User: A methionine on one of the target's helices meets several aromatic side chains of this nanobody. The target is a DUF2384 domain-containing protein from Vibrio, possibly just one domain of it.

Target sequence: MDKTKQNATELLTQWGASAAQIESIFHLDSDDSLQTRVNLLFSISDCLHLLYRDENTRNRYMLAKNNGPYFEGRKPLEIIASGKMEDLTEVHARIRMMVCI

Starting nanobody: QVQLVESGGGSVQAGGSLRLSCAASGYTLSDLNVGWFRQAPGKEREGVAALVDEGGITYYADSVKGRFTVSLDNAKNTVYLQMNSLKPEDTALYYCAAYYFEEESEDEYDFVLYWGQGTQVTVSA

Computed backbone of the complex, before any changes:
Amino acid sequence: MDKTKQNATELLTQWGASAAQIESIFHLDSDDSLQTRVNLLFSISDCLHLLYRDENTRNRYMLAKNNGPYFEGRKPLEIIASGKMEDLTEVHARIRMMVCI
Amino acid sequence: QVQLVESGGGSVQAGGSLRLSCAASGYTLSDLNVGWFRQAPGKEREGVAALVDEGGITYYADSVKGRFTVSLDNAKNTVYLQMNSLKPEDTALYYCAAYYFEEESEDEYDFVLYWGQGTQVTVSA
Repeated sequence: MDKTKQNATELLTQWGASAAQIESIFHLDSDDSLQTRVNLLFSISDCLHLLYRDENTRNRYMLAKNNGPYFEGRKPLEIIASGKMEDLTEVHARIRMMVCI
Repeated sequence: QVQLVESGGGSVQAGGSLRLSCAASGYTLSDLNVGWFRQAPGKEREGVAALVDEGGITYYADSVKGRFTVSLDNAKNTVYLQMNSLKPEDTALYYCAAYYFEEESEDEYDFVLYWGQGTQVTVSA
């Protein structure tokens, strides 16, 4: 699958992101950071595929309130919708650690 | 409410072995995803081993592959981490965690994670 902004947008939609959230995730980008954001989003997707076989569970993860240490009851999707690279990076790291990679 | 209690930590020389246990109450571990995590002083917590997909799939950090084995004893509702060929770099506080999705309402779910209190592993050269 090509790691493009269009395909990342489809992924975010599958996770339940609103158009406003998707715009925010990509709004603060320079051209240099767009591909990094896309790669991180697909890496999150890959981690979720390792964690959950059920597609509905995978699609709900980012929209679910998460009581883990970093998340503290927030939805991962709301955190990354800040548009800040550090938020996307940290959410990715916290999900990635669950699969030990 | 899930409670997790780790045990089996201690001090061992490099090359030695330890087996950590994580006994659960309040929920059946085979219905959950379960993981072992560790945190060394001054470092962030990292994933070590995971049992996911109702215990059917395991993952290991590259640094422990071939040395550590995670397993589940359903009768005792206990997950184990067998640690062989221990290295000083394995020194850390080891935690088990269990997690699942909980339906809060028809269209809303929570991701719920419980941690144990941790058990110390110290590996001397």

How does the starting design sit against it?

Advisor: Every structure and outcome here is computed, with no binding measurements behind it. Numbering runs sequentially along each chain, without an antibody scheme.

The methionine is target M98, touched by the binder's framework F37 and CDR3 residues Y99 and F111. CDR3 also runs along target T57 to N67, while CDR2 reaches target L50 and R53. Each variant is compared with the reference, the best design so far, and all replacements are in the binder.

User: How does D53I+Y99L alter the way the binder recognises the target?

Advisor: Predicted recognition worsens greatly. In the reference, binder D53 forms a salt bridge with target R53, and binder Y99 rests on target L51 and M98. Isoleucine removes the charge and leucine the ring. The variant finds no reliable placement, and the blame cannot be divided.

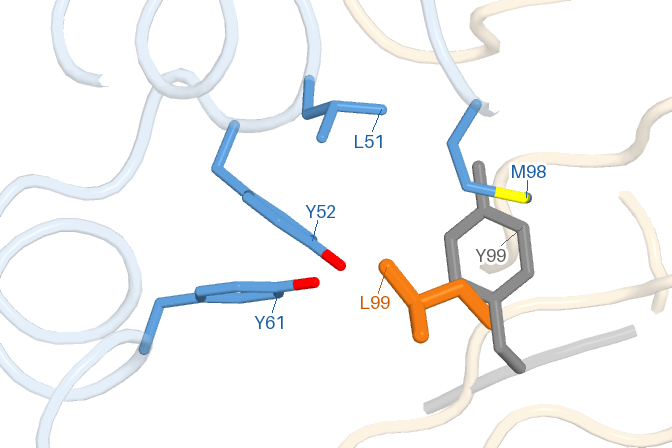
Y99L near target L51, Y52, Y61 and M98, with the old side chain gray, the new one orange and target residues blue. Here and below, any dashes link polar atoms that lie close in one sampled model; some don't hold up in repeat predictions, and the text doesn't count them.

User: True or false: relative to the reference, Y59F+Y109F would favor binding.

Advisor: False; it is predicted to disfavor binding. Both tyrosines lose their hydroxyls. Binder position 59 gives up its hydrogen bond to the target L50 backbone, and position 109 its bonds to target R60 and the K65 backbone. The rings still touch L50 and R60, so the lost polar contacts are a plausible cause.

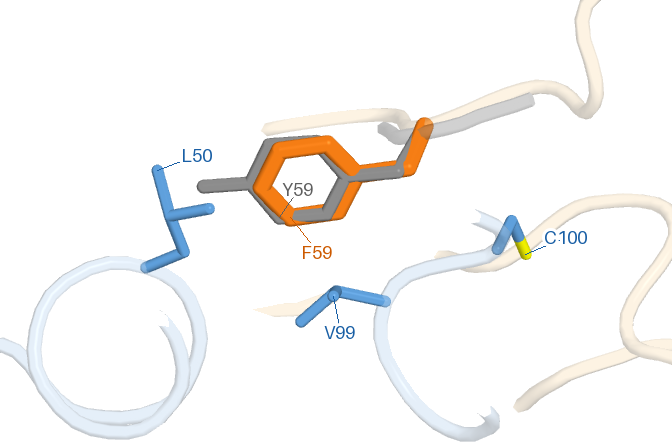
Y59F beside target L50, V99 and C100.

User: Does Y99W leave binding intact?

Advisor: No, predicted binding is severely impaired. Tryptophan touches target L51 and M98 as tyrosine does, but binder F111 loses target M98 and binder Y59 loses target V99. The larger ring may unsettle its neighbours.

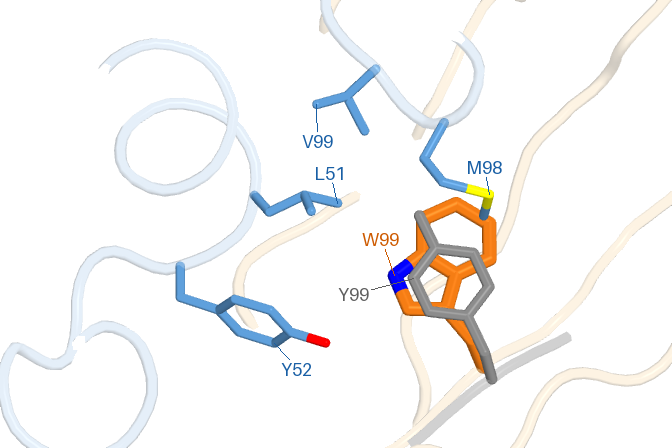
Y99W among target L51, Y52, M98 and V99.

User: How does Y99F+F101D alter recognition?

Advisor: Modelled recognition becomes far worse, with no dependable pose. Binder F101 ordinarily lies against target T57, R60, Y61 and A64. Aspartate offers little nonpolar surface to cover them, but position 99 also loses its hydroxyl, so either replacement could be responsible.

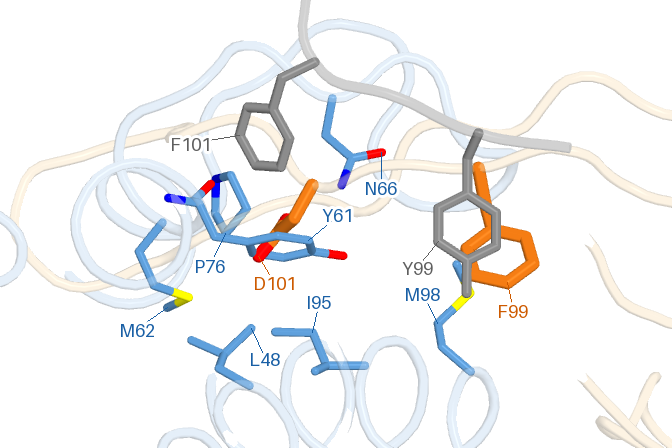
F101D and Y99F, laid onto the earlier design's pose, with target residues including Y61, N66 and M98.

User: True or false: Y109W+L113M would favor binding.

Advisor: True, according to the prediction, and this variant becomes the reference. Binder W109 lacks the tyrosine's hydrogen bond to target R60, but lies against both R60 and A64 and keeps the backbone bond to target K65. Binder M113 holds the same backbone bond to target N67 as leucine. The indole's broader face is a plausible source of the gain, although the two replacements are not separated.

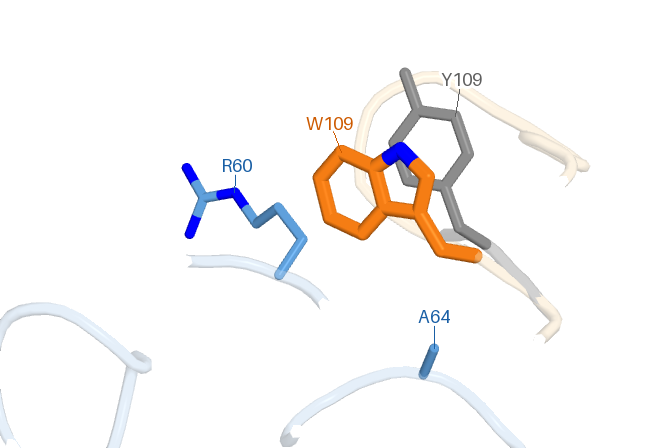
Y109W against target R60 and A64.

User: Does F101Y+F111I leave binding intact?

Advisor: No, it is expected to impair binding badly. Binder Y101 keeps target T57 and R60 but loses Y61 and A64. Binder I111 retains the backbone bonds to target K65 and N67 and touches A64, yet no longer reaches M98. Poorer packing at either position could account for this.

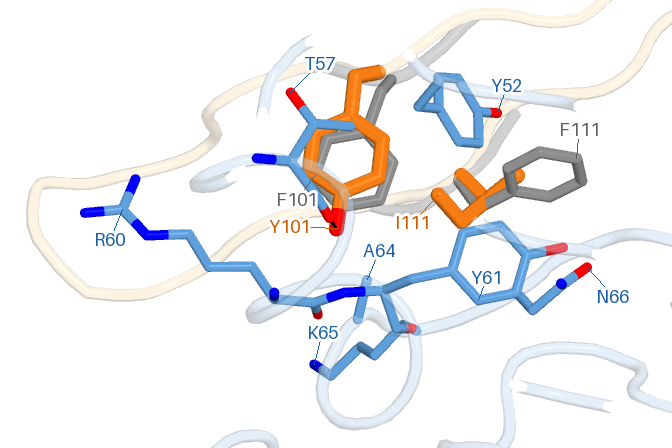
F111I and F101Y with target residues including T57, R60, Y61 and N66.

User: How does Y99M+F111Q alter recognition?

Advisor: Computed recognition falls sharply. Both new side chains still touch target M98, but binder Q111 loses the packing on target Y61 and N66 and the backbone bonds to K65 and N67. With two rings replaced by flexible chains, CDR3 seems to lose its alignment with that target loop.

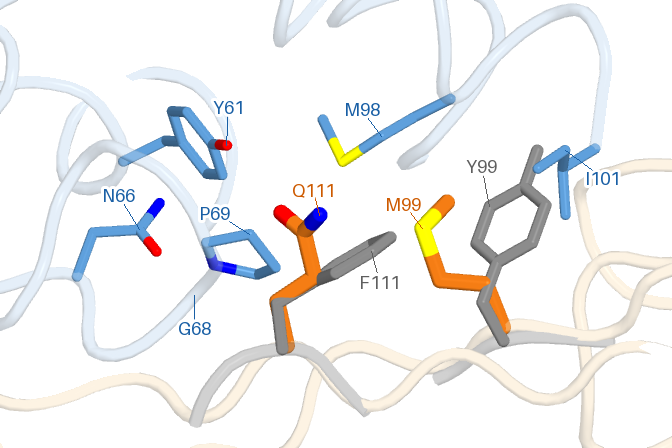
F111Q and Y99M, with the old binder laid onto the new pose, near target Y61, N66, P69 and M98.

User: True or false: F111Y would favor binding.

Advisor: False; the model strongly disfavors it. Binder Y111 keeps target Y61, N66 and the backbone bonds but loses M98, which binder M113 now touches. The added hydroxyl finds no bonding partner on the target, suggesting that this spot suits a wholly nonpolar ring.

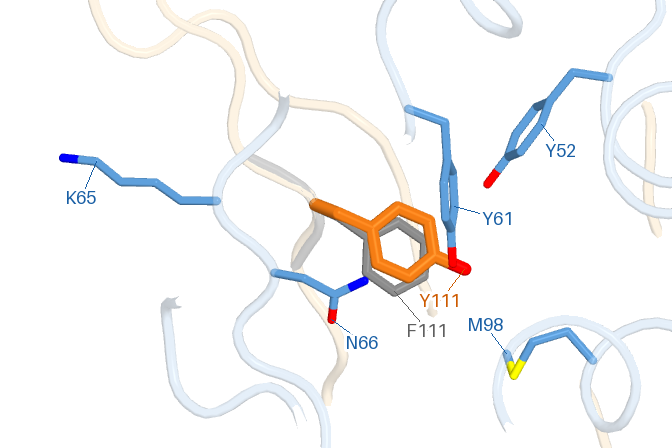
F111Y among target Y52, Y61, K65, N66 and M98.

User: Does Y99F by itself leave binding intact?

Advisor: No, predicted binding suffers heavily. Binder Y99 in the current reference contacts only target M98, and phenylalanine does the same. The hydroxyl appears to matter, but the contacts do not show why.

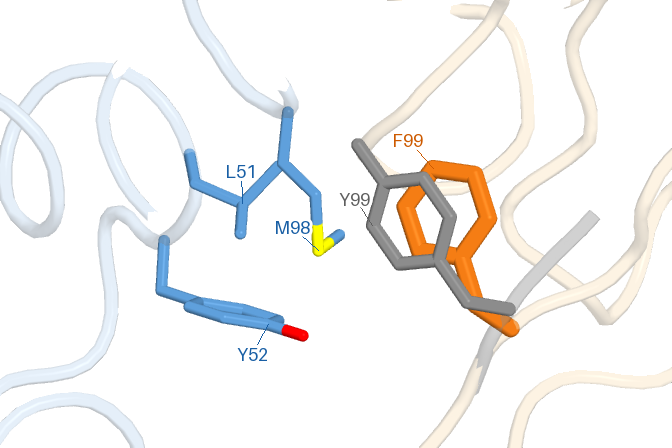
Y99F near target L51, Y52 and M98.

User: How does N33P alter recognition?

Advisor: Recognition worsens in the prediction. Binder N33, in CDR1, only grazes target L51 and Y52. Proline settles against Y52, and the binder gains contacts with target V99, C100 and I101. These additions do not explain the decline; proline may constrain the binder's backbone unfavorably.

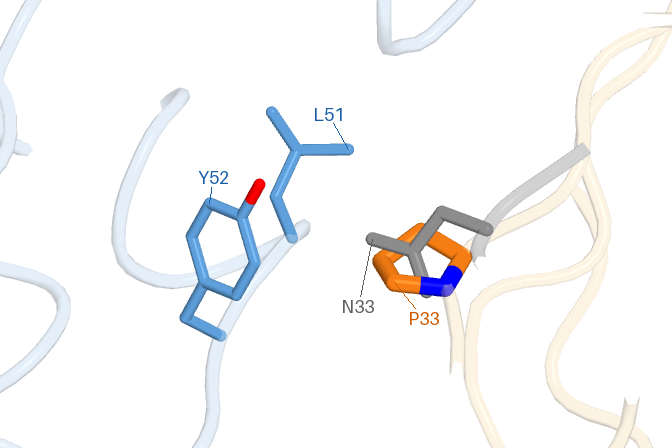
N33P beside target L51 and Y52.

User: True or false: N33R would favor binding.

Advisor: False; it is predicted to disfavor binding strongly. Where asparagine hardly makes contact, binder R33 hydrogen-bonds to the target L51 backbone and leans on Y52. A long, charged side chain may be costly to fit here, though the contacts themselves show no penalty.

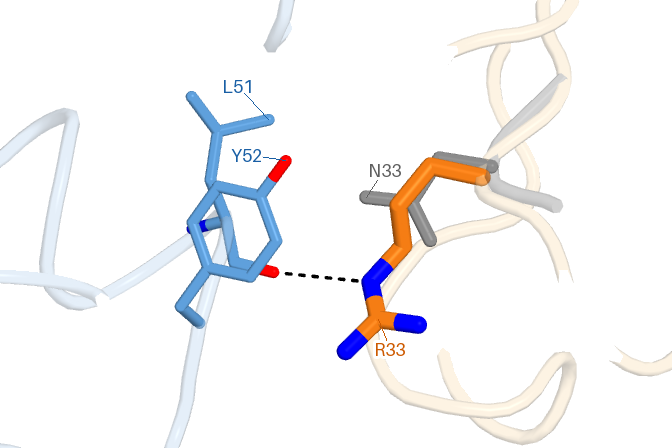
N33R beside target L51 and Y52.

User: Does Y99E leave binding intact?

Advisor: No, modelled binding is much weaker. Glutamate trades the contact with target M98 for a hydrogen bond to target Y52, and binder F37 also loses M98. Binder N33 gains a bond to the target L51 backbone, but the polar gains apparently cannot repay the lost nonpolar packing.

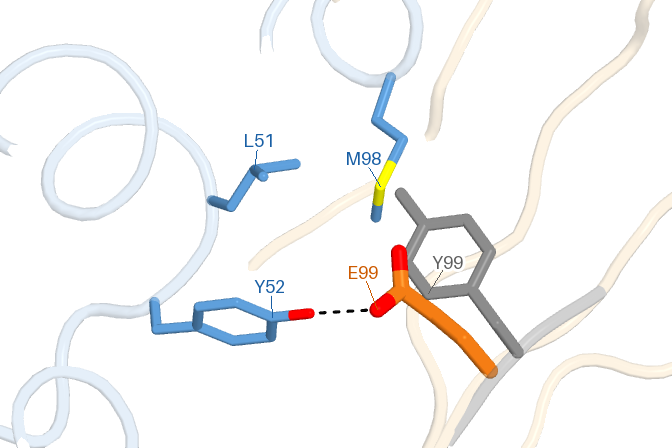
Y99E among target L51, Y52 and M98.

User: How does F101L alter recognition?

Advisor: Predicted recognition improves, making this the new reference. Leucine keeps the phenylalanine's contacts with target T57, R60 and Y61 and gives up A64, which binder W109 already covers. Binder N33 also gains a hydrogen bond to the target L51 backbone. A smaller hydrophobic side chain may let the surfaces settle together more closely.

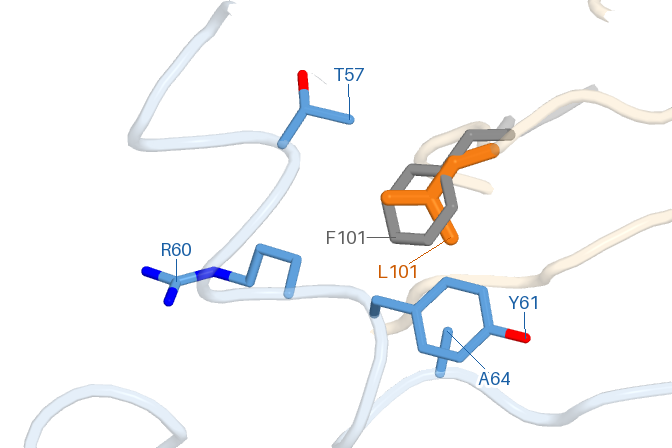
F101L against target T57, R60, Y61 and A64.

User: True or false: G55T+Y99W would favor binding.

Advisor: False; computed binding is weaker. Binder G55, in CDR2, has no lasting contact, whereas threonine touches target L51 and Y52 and bonds through backbone to R53. Binder W99 stays on target M98. However, the binder loses the D53 salt bridge and the N33 hydrogen bond, so CDR2 may be exchanging useful contacts for poorer ones.

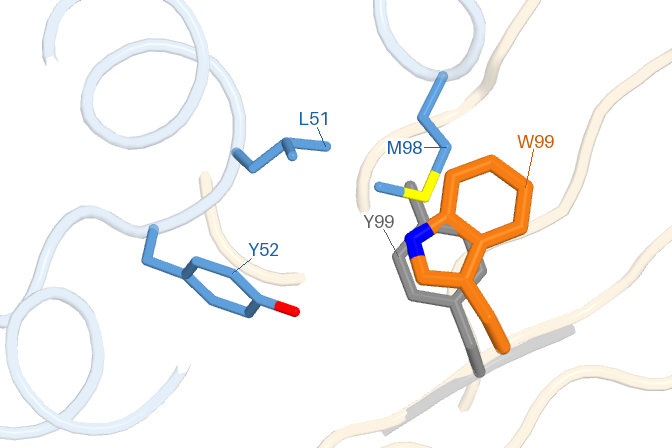
Y99W near target L51, Y52 and M98.

User: Does E54D+E106D leave binding intact?

Advisor: Yes, predicted binding is essentially untouched, and the reference stays. These binder positions, in CDR2 and CDR3, make no steady contact with the target before or after, and both keep their charge.

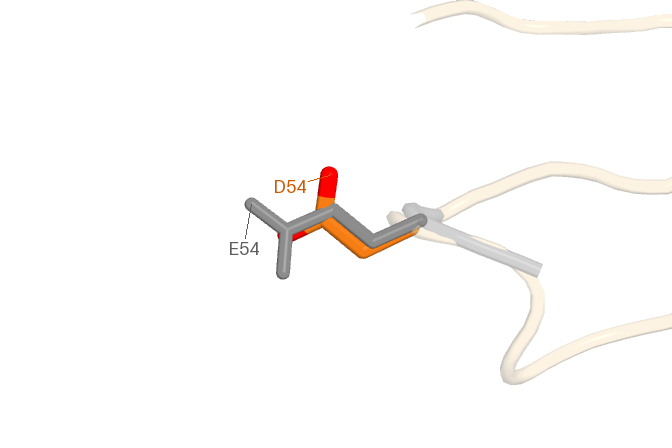
E54D, with no target residue close enough to be drawn.

User: How does W109R alter recognition?

Advisor: Recognition is predicted to worsen greatly. The backbone bond to target K65 survives, but the tryptophan's packing on target R60 and A64 disappears. The new arginine puts a positive charge close to R60, so repulsion probably compounds that loss.

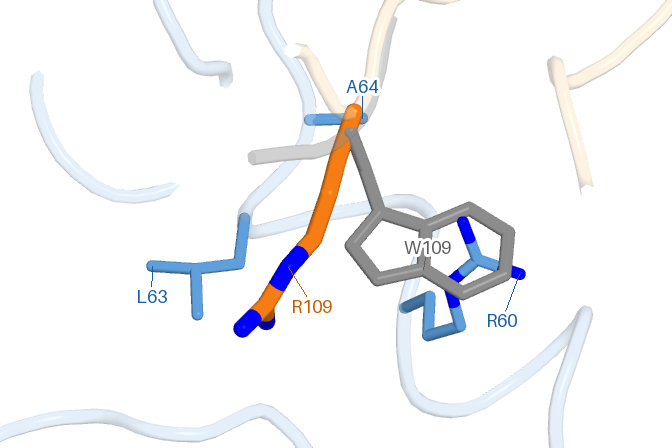
W109R near target R60, L63 and A64.

User: True or false: Y99W alone, on the current reference, would favor binding.

Advisor: False; the prediction disfavors it, though less severely than on the starting design. Tryptophan keeps target M98 and adds L51, while binder N33 loses its bond to the L51 backbone. That bond also disappears with G55T+Y99W, suggesting that the bulkier ring displaces it.

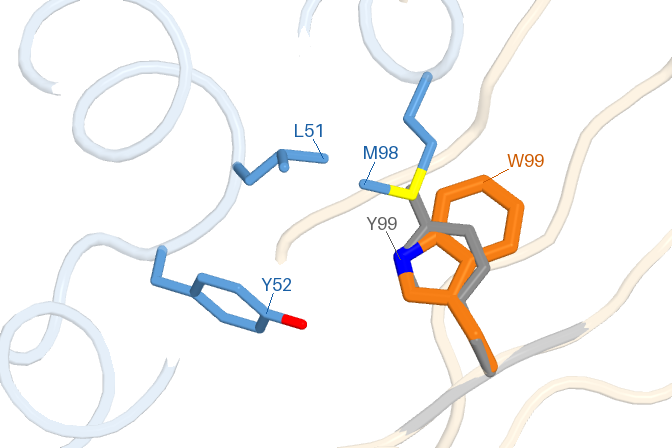
Y99W beside target L51, Y52 and M98.

User: Does Y59F+Y99L leave binding intact?

Advisor: No, expected binding deteriorates drastically, and the variant has no trustworthy pose. It removes the hydroxyl that links binder Y59 to the target L50 backbone, along with the ring resting on target M98. Their separate costs are unknown.

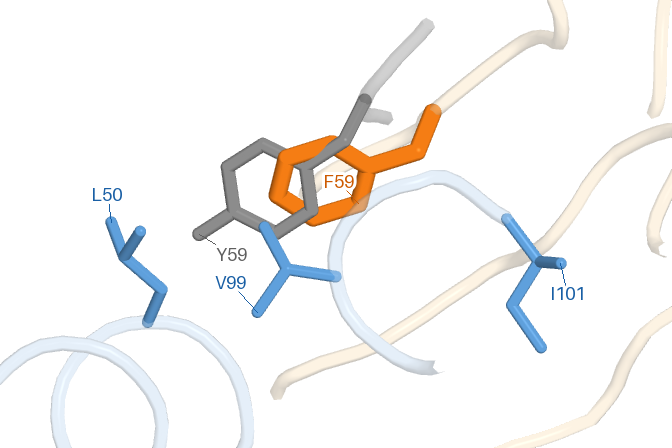
Y59F near target L50, V99 and I101.

User: Which design comes out best overall?

Advisor: The one carrying F101L+Y109W+L113M. It is predicted to bind far better than the start, with a confidently modelled interface.

Final sequence: QVQLVESGGGSVQAGGSLRLSCAASGYTLSDLNVGWFRQAPGKEREGVAALVDEGGITYYADSVKGRFTVSLDNAKNTVYLQMNSLKPEDTALYYCAAYYLEEESEDEWDFVMYWGQGTQVTVSA

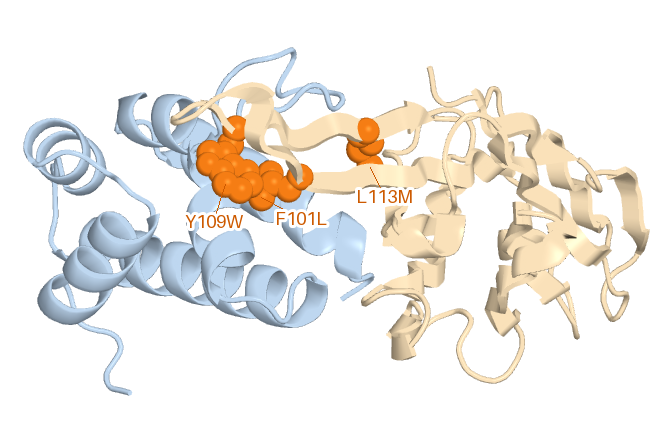
The whole final complex, with the target pale blue, the binder pale orange and side chains that differ from the start as orange spheres.

User: What does this target want from a binder?

Advisor: The predictions favor nonpolar and aromatic packing along its helices, with backbone hydrogen bonds to the K65 to N67 loop. Binder position 99 needs tyrosine against target M98, as every variant replacing it fares worse. Position 111 favors phenylalanine against target Y61 and N66. Position 101 prefers leucine to phenylalanine over target T57, R60 and Y61. Position 109 suits a broad ring over target R60 and A64, with tryptophan succeeding alongside M113.

Around this core, the predictions favor keeping binder N33 at the target L51 backbone. Binder D53 at target R53 and binder Y59 at the target L50 backbone also look worth keeping, though neither is replaced alone. The binder's framework adds untested support: F37 and R45 at target M97, and W115 at target P69.

The predictions argue against a positive charge facing target R60, an acid at binder position 99, a hydroxyl at 111, and proline or arginine at 33. Extra contacts alone are a poor guide, since several variants gain them and still lose predicted binding.